Reading a minibinder's interface with a muramidase, mutation by mutation

The target is a muramidase from Pseudomonadota, possibly one domain of a longer protein; muramidases cut the peptidoglycan of bacterial cell walls. The binder is a 74-residue minibinder.

Target sequence: MPFVADLPPLEQERVTCSIAAAVKYEIPANIVLAVAEKEGGKPGQWVRNRNGTHDVGPMQFNTAYLQELERYGIQASDVAATGCYPFDLAAWRLRQHIMNDQGDLWTRAANYHSRTPEYNVVYRADLMRKATKWASWLDNRLNPHEVVIEKTATTPITIESTQDHAYIPRQLVKREM

Starting binder sequence: MTLKARKLTLEGETYVMVNLNGIVYIAEAEYDEDEKEYRLRLFIPEELKPLIAVATENDDGTLTLEIIEEEDDD

Here is the predicted structure of the unmutated complex.
């Protein structure tokens, strides 16, 4: 059984893209996996919010936030797409919170969802629960025996690193400021 | 000190996975043929700067990882 082949196709993409993004942005892999699971979106998915905005794609990016990103050439269609880009952008955003916000790691990671304490605490608790599950999952799937299985499957884990490098959001790292 | 880690070799790329108190880090690693060890940088958010680690392969396929020093040289 290949590393993720027993998972549904959207979950295969979520897992492989989340791991690739965590490696690229040097943030904890089980935290990226937990956020991706918590958001739980799909390519092409638009979910309407009460204030008229929408949450878009696999990582459920809010359209008000995406409007701020338009100056970097990033559009809603980019984060609604299949492939790793929605996860790459989400990991970049998550790293900004982890590196720059106040509080413990889990509070900072939960700021991905909200800095409002009432909402942050709820998201944080669920995030910790999911991250614990993913840590165990990785330990079981990435042990020496499972690595052998994964090798025979020819993994997608590294397939996007060159393409991700080609579209590095240099504009988002304050290079133009 | 020393930590337990796991090696992943996928599509010709080597990664090292470390679980630190329920926080899982996966980093790219390069093999140093002269020192016969893997070298990687490990970013732990609370440390504010990357750590340099080396890892040697055990008989059971796991790695013994040692953090050797901080990379920041101001």
């Amino acid at each position: 059984m290949p590393f993720v082949a027993d998972l549904p196709p959207l979950e295969q993409e979520r897992v492989t893209c989340s791991i690739a993004a965590a490696v690229k942005y040097e943030i904890p892999a089980n935290i990226v996996l937990a956020v991706a699971e918590k958001e739980g979106g799909k390519p092409g998915q638009w979910v309407r919010n009460r204030n008229g905005t929408h949450d878009v794609g696999p990582m459920q990016f809010n359209t008000a936030y995406l409007q701020e990103l338009e100056r970097y050439g990033i559009q809603a269609s980019d984060v609604a797409a299949t492939g790793c880009y929605p996860f790459d952008l989400a990991a970049w955003r998550l790293r900004q919170h982890i590196m720059n916000d106040q509080g413990d790691l889990w509070t900072r990671a939960a700021n991905y969802h909200s800095r409002t304490p009432e909402y942050n605490v709820v998201y944080r608790a669920d995030l910790m629960r999911k991250a614990t599950k993913w840590a165990s999952w990785l330990d079981n799937r990435l042990n020496p025996h499972e690595v052998v299985i994964e090798k025979t499957a020819t993994t997608p884990i590294t397939i996007e690193s060159t393409q991700d490098h080609a579209y590095i959001p240099r504009q988002l790292v304050k290079r133009e400021m | 000190m020393t930590l337990k880690a796991r090696k992943l070799t996928l599509e010709g790329e080597t990664y090292v996975m470390v679980n630190l108190n329920g926080i899982v880090y996966i980093a790219e690693a390069e093999y140093d043929e002269d020192e016969k060890e893997y070298r990687l940088r490990l970013f732990i958010p609370e440390e504010l700067k990357p750590l340099i680690a080396v890892a040697t392969e055990n008989d059971d396929g796991t790695l013994t990882l040692e953090i050797i020093e901080e990379e920041d040289d101001d």

Nothing here is measured in the lab: the structures are computed, and each effect is called from how well a structure prediction model rates the interface.

The target's site is mostly helical. Its greasy patches include V23, A29, L105, W106, A135, L138 and L142, with charged E26, R108 and D139 among them. In the starting model, binder strand 3 lies at the center. I23 packs against the target's P28, L105 and W106, V24 against N30, A135 and L138, and I26 against V23 and A29. The backbone of V24 also hydrogen-bonds to A29 and N30. Around this core, the binder's L8 and M17 reach L142, N19 hydrogen-bonds to D139, R41 forms a salt bridge with E26, and E46 forms one with R108. Each variant below is compared with the reference, the best design so far, which at first is the starting binder.

Would E11M, in a binder loop, help or hurt the interaction with the target?

Neither, really: predicted binding is about the same, and the reference stays. E11 has no steady contact with the target, and neither does M11. Swapping a charge for a greasy side chain probably matters little where nothing is touched.

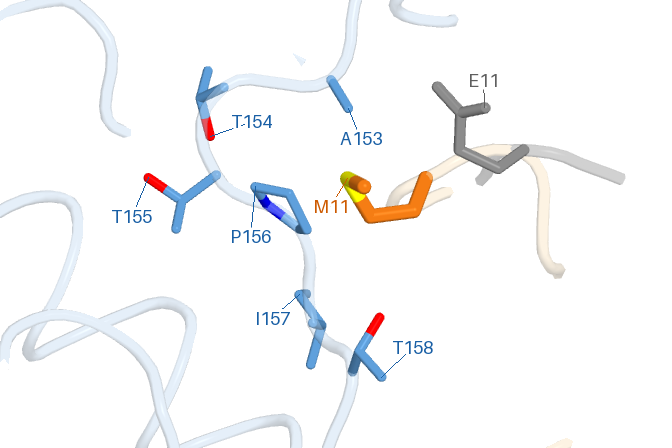
Close-up of E11M, with the old side chain gray, the new one orange and the target's residues, A153 to T158, blue. The close-ups each come from a single predicted structure, whose polar contacts are dashed; a bond that most other predictions lack is treated as absent in the text.

Is binding to the target preserved in the I23L/V24P/F43N variant, which changes two neighbors in strand 3 and a loop residue?

No, the model predicts that it's reduced, so the reference stays. L23 keeps I23's contacts with P28, L105 and W106. P24 still packs on N30, A135 and L138 but loses its backbone hydrogen bond to N30, and G22 loses one to N30 as well. N43 gains a hydrogen bond to E26 but gives up F43's packing on M99. Proline has no backbone N–H to donate, which may be part of the trouble, though the three mutations can't be separated.

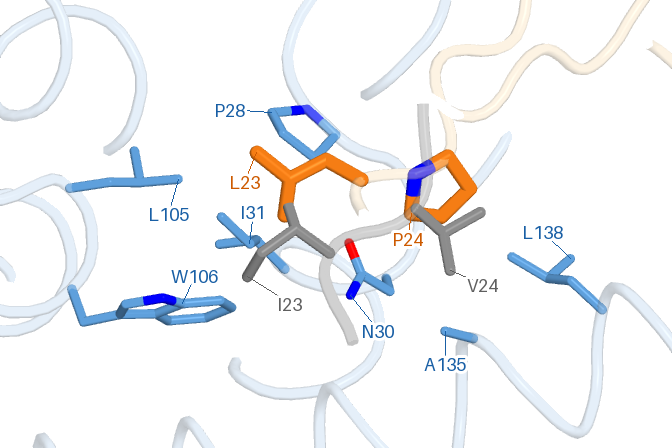
Close-up of I23L and V24P beside the target's P28, N30, I31, L105, W106, A135 and L138.

Is binding to the target preserved, improved, or reduced following R41H, in strand 5?

Preserved, by prediction; the reference doesn't change. R41 forms a salt bridge with the target's E26, while H41 makes no steady contact. The likely reading is that this one charge pair adds little to the predicted binding.

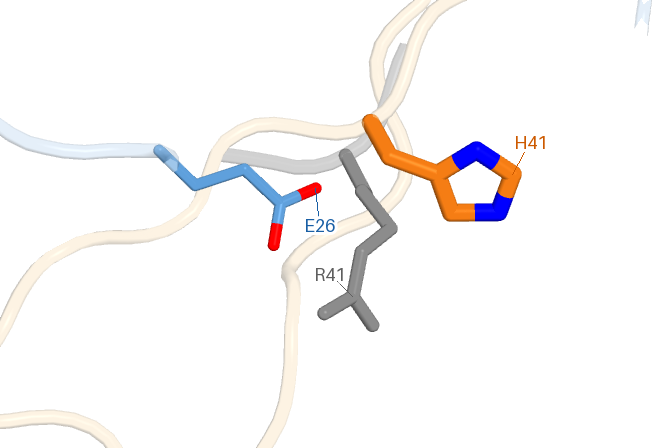
Close-up of R41H beside the target's E26.

Would E28Q, in strand 3, help or hurt the interaction with the target?

Neither, really, as modelled, and the reference stays. E28 only grazes V23, and Q28 has no steady contact. Removing a charge here seems to cost nothing, probably because the side chain does so little at the interface.

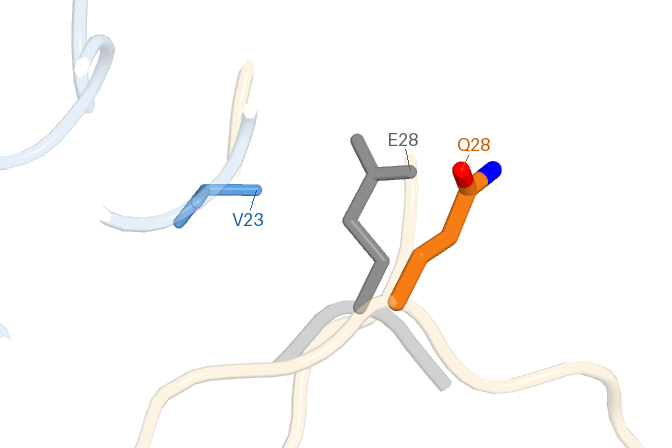
Close-up of E28Q beside the target's V23.

Is binding to the target preserved in the L10K/I23V/V24H variant, with one mutation in strand 1 and two in strand 3?

No, it's predicted to be far weaker, and the reference stays. The model no longer places the binder with confidence, so there are no new contacts to read. In the reference, L10 has no steady contact, but I23 and V24 sit in the greasy center. A bulkier, more polar histidine probably suits V24's place beside A135 and L138 poorly, but the mutations come together and none can be singled out.

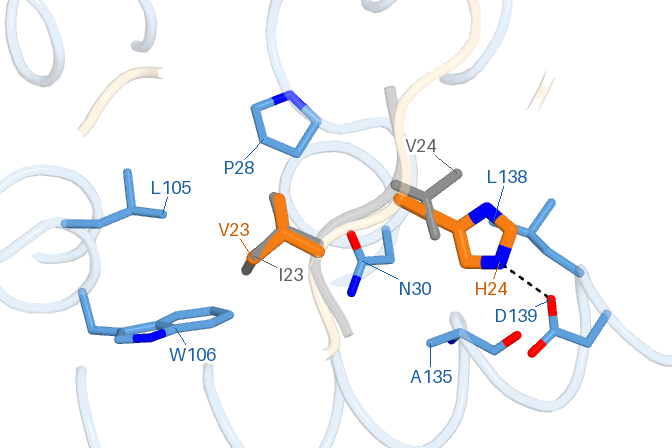
Close-up of I23V and V24H beside the target's P28, N30, L105, W106, A135, L138 and D139.

Is binding to the target preserved, improved, or reduced following E13A, in strand 2?

Preserved, in the model's estimate, so the reference is kept. Neither E13 nor A13 makes steady contact with the target. Losing the charge probably goes unnoticed for that reason.

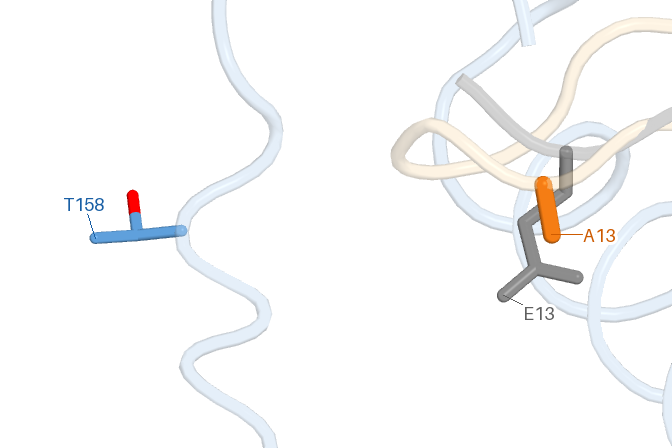
Close-up of E13A beside the target's T158.

Would F43A, in a binder loop, help or hurt the interaction with the target?

Neither, really: the prediction barely moves, and the reference stays. F43 packs on E26 and M99; the much smaller A43 keeps only E26. The large aromatic ring therefore seems not to be needed here.

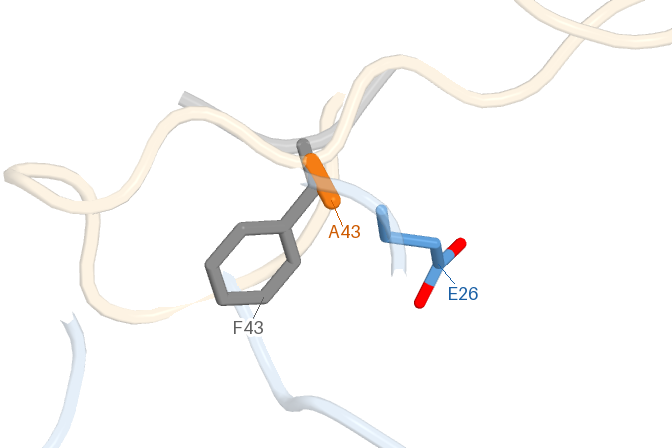
Close-up of F43A beside the target's E26, with the old binder laid onto the new pose.

Is binding to the target preserved in the V24R/I26R/G61D variant, with two mutations in strand 3 and one in strand 7?

No, it's sharply reduced by prediction, and the reference stays. Again the model finds no placement it trusts. V24 and I26 both pack on greasy target residues, while G61 only brushes P144. Two long, charged arginines in that greasy center are the likely problem, though G61D changes at the same time.

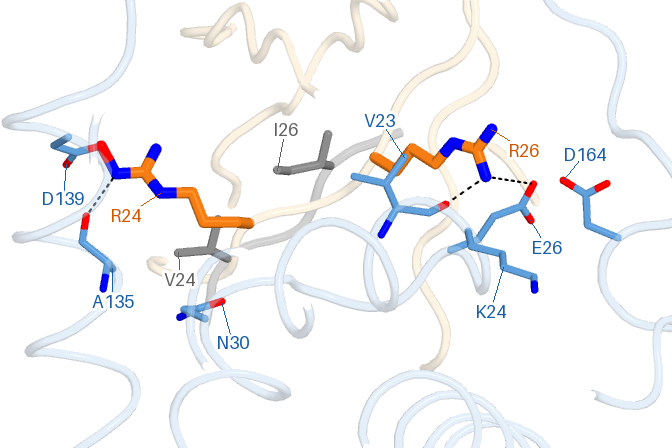
Close-up of V24R and I26R beside the target's V23, K24, E26, N30, A135, D139 and D164.

Is binding to the target preserved, improved, or reduced following E11D?

Preserved, as far as the model can tell, with no change of reference. D11 does no more than graze I149. Aspartate keeps the charge and is only slightly shorter, so a small effect is unsurprising.

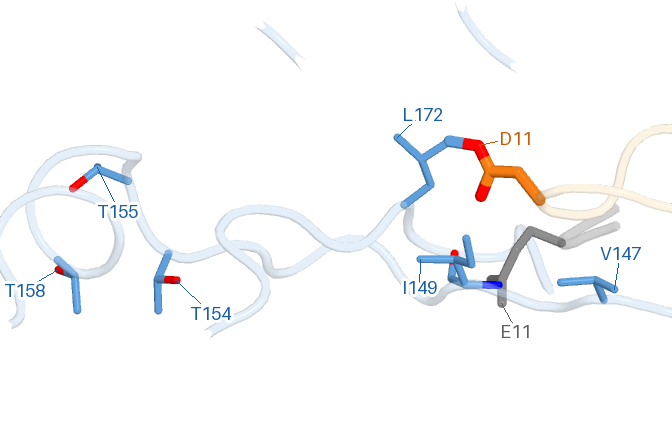
Close-up of E11D beside the target's V147, I149, T154, T155, T158 and L172.

Would P45E, in a binder loop, help or hurt the interaction with the target?

Help, according to the prediction, and this variant becomes the reference. Oddly, P45 packs on I98 and L105, while E45 makes no steady contact in the new model. The pose shifts, but the contacts don't explain the gain.

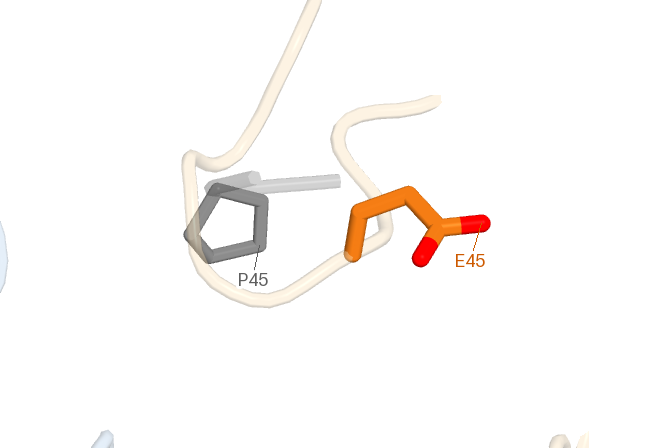
Close-up of P45E, with the old binder laid onto the new pose and no target residue close enough to be drawn.

Is binding to the target preserved in the E11I/F43Y/E70D variant, built on P45E?

No, it's predicted to be reduced, and P45E remains the reference. I11 now packs on I159, Y43 adds a hydrogen bond to E26, and R6 gains one to the backbone of L142. Against that, M17 loses its packing on D139, and residue 70 has no steady contact before or after. The added contacts don't account for the drop, and the mutations can't be told apart.

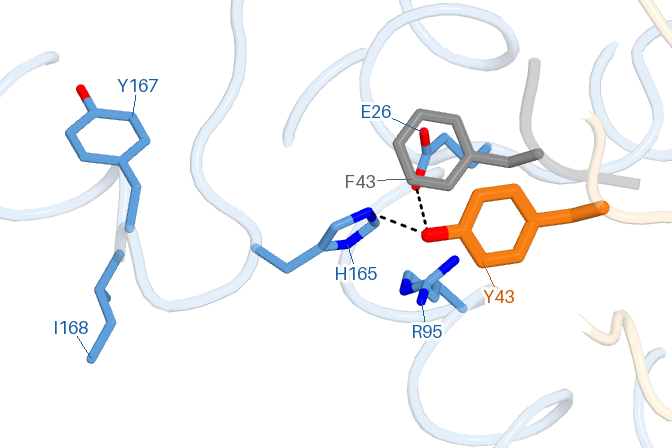
Close-up of F43Y beside the target's E26, R95, H165, Y167 and I168.

Is binding to the target preserved, improved, or reduced following E11D/E35D/L48I, all in binder loops?

Reduced, the model suggests, so P45E is still the reference. L48 packs on I98 and M99, but I48 makes no steady contact. M17 also loses D139, while E45 gains packing on L105. D11 merely brushes T152, and residue 35 touches nothing steadily. The lost greasy packing at 48 may contribute, but the mutations aren't isolated.

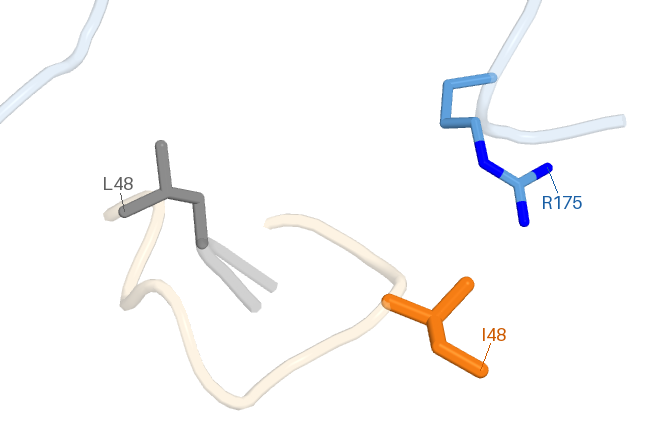
Close-up of L48I beside the target's R175, with the old binder laid onto the new pose.

Would T9I/F43K/L48K, one mutation in strand 1 and two in loops, help or hurt the interaction with the target?

Help, by prediction, and this variant, which keeps P45E, becomes the reference. K43 still packs on E26, where its positive charge plausibly suits the negative one better than a phenylalanine does. K48 gives up I98 and M99, and residue 9 has no steady contact either way. Elsewhere E11 now packs on T16, I26 on I19, and E45 on L105. The gain belongs to the set, not to any one mutation.

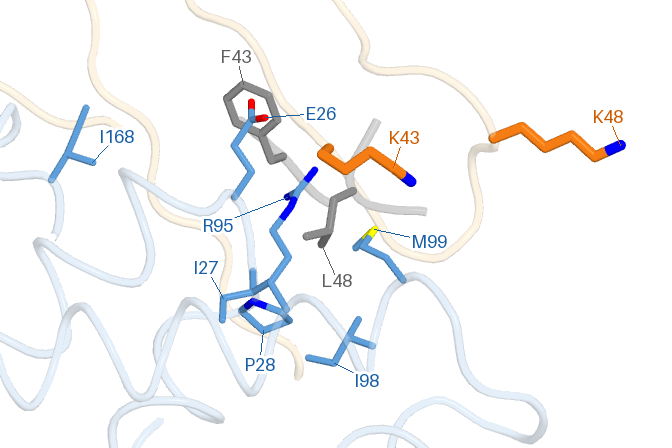
Close-up of F43K and L48K beside the target's E26, I27, P28, R95, I98, M99 and I168.

Is binding to the target preserved in the L10A variant?

No, it's predicted to be reduced, and the reference stays. In this reference, L10 packs on the target's F3, T16 and I19; A10 only skims M1. Contacts nearby go too: E11 loses T16, I26 loses I19, and E45 loses a salt bridge with R108, though it gains packing on I98. Since L10A is the only change, alanine is probably just too small to fill this greasy spot.

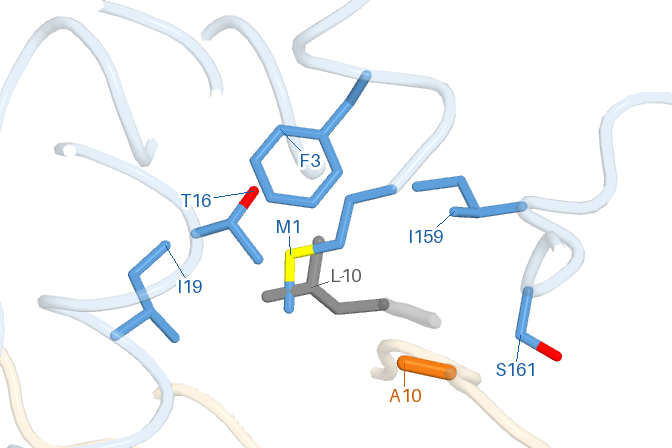
Close-up of L10A beside the target's M1, F3, T16, I19, I159 and S161.

Is binding to the target preserved, improved, or reduced following L42I/D73F/D74Q, in strand 5 and the loop at the chain's end?

Preserved, in the prediction, and the reference is unchanged. None of the three positions makes steady contact with the target before or after. That probably explains why even a change from aspartate to phenylalanine has little effect.

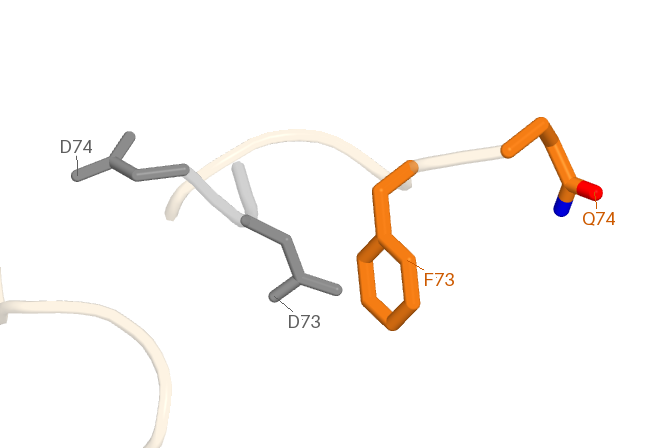
Close-up of D73F and D74Q, with the old binder laid onto the new pose and no target residue close enough to be drawn.

The best design overall is therefore the starting binder with P45E, T9I, F43K and L48K. It is predicted to be far better than the start, with a confidently modelled interface.

Final binder sequence: MTLKARKLILEGETYVMVNLNGIVYIAEAEYDEDEKEYRLRLKIEEEKKPLIAVATENDDGTLTLEIIEEEDDD

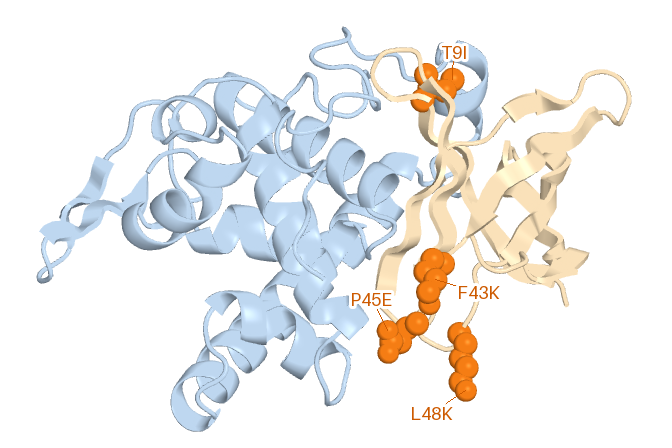
The whole final complex, with the target pale blue, the binder pale orange, and the side chains that differ from the start shown as orange spheres.

What does this target want from a binder? The predictions favor a greasy center in strand 3: I23 against P28, L105 and W106, V24 against N30, A135 and L138, and I26 against I19, V23 and A29. Every variant that changes V24, to proline, histidine or arginine, is predicted to be worse, always alongside other mutations, so polar, charged or proline replacements there are best avoided. L10 should stay large and greasy, facing F3, T16 and I19; that lesson comes from a single mutation.

At the edge, charge is welcome. P45E helps on its own, and in the final model E45 packs on L105 and forms a salt bridge with R108. Lysine at 43, beside E26, belongs to a winning set, while alanine there is neutral. Lysine at 48 comes from the same set, so its own value is uncertain. R41 pairs with E26 but seems dispensable, at least in the starting design.

R6, L8, Y15, M17 and N19 also touch the target, but no mutation tests them; keeping them is the cautious choice. Positions without steady contact, such as 13, tolerate change and offer little to gain.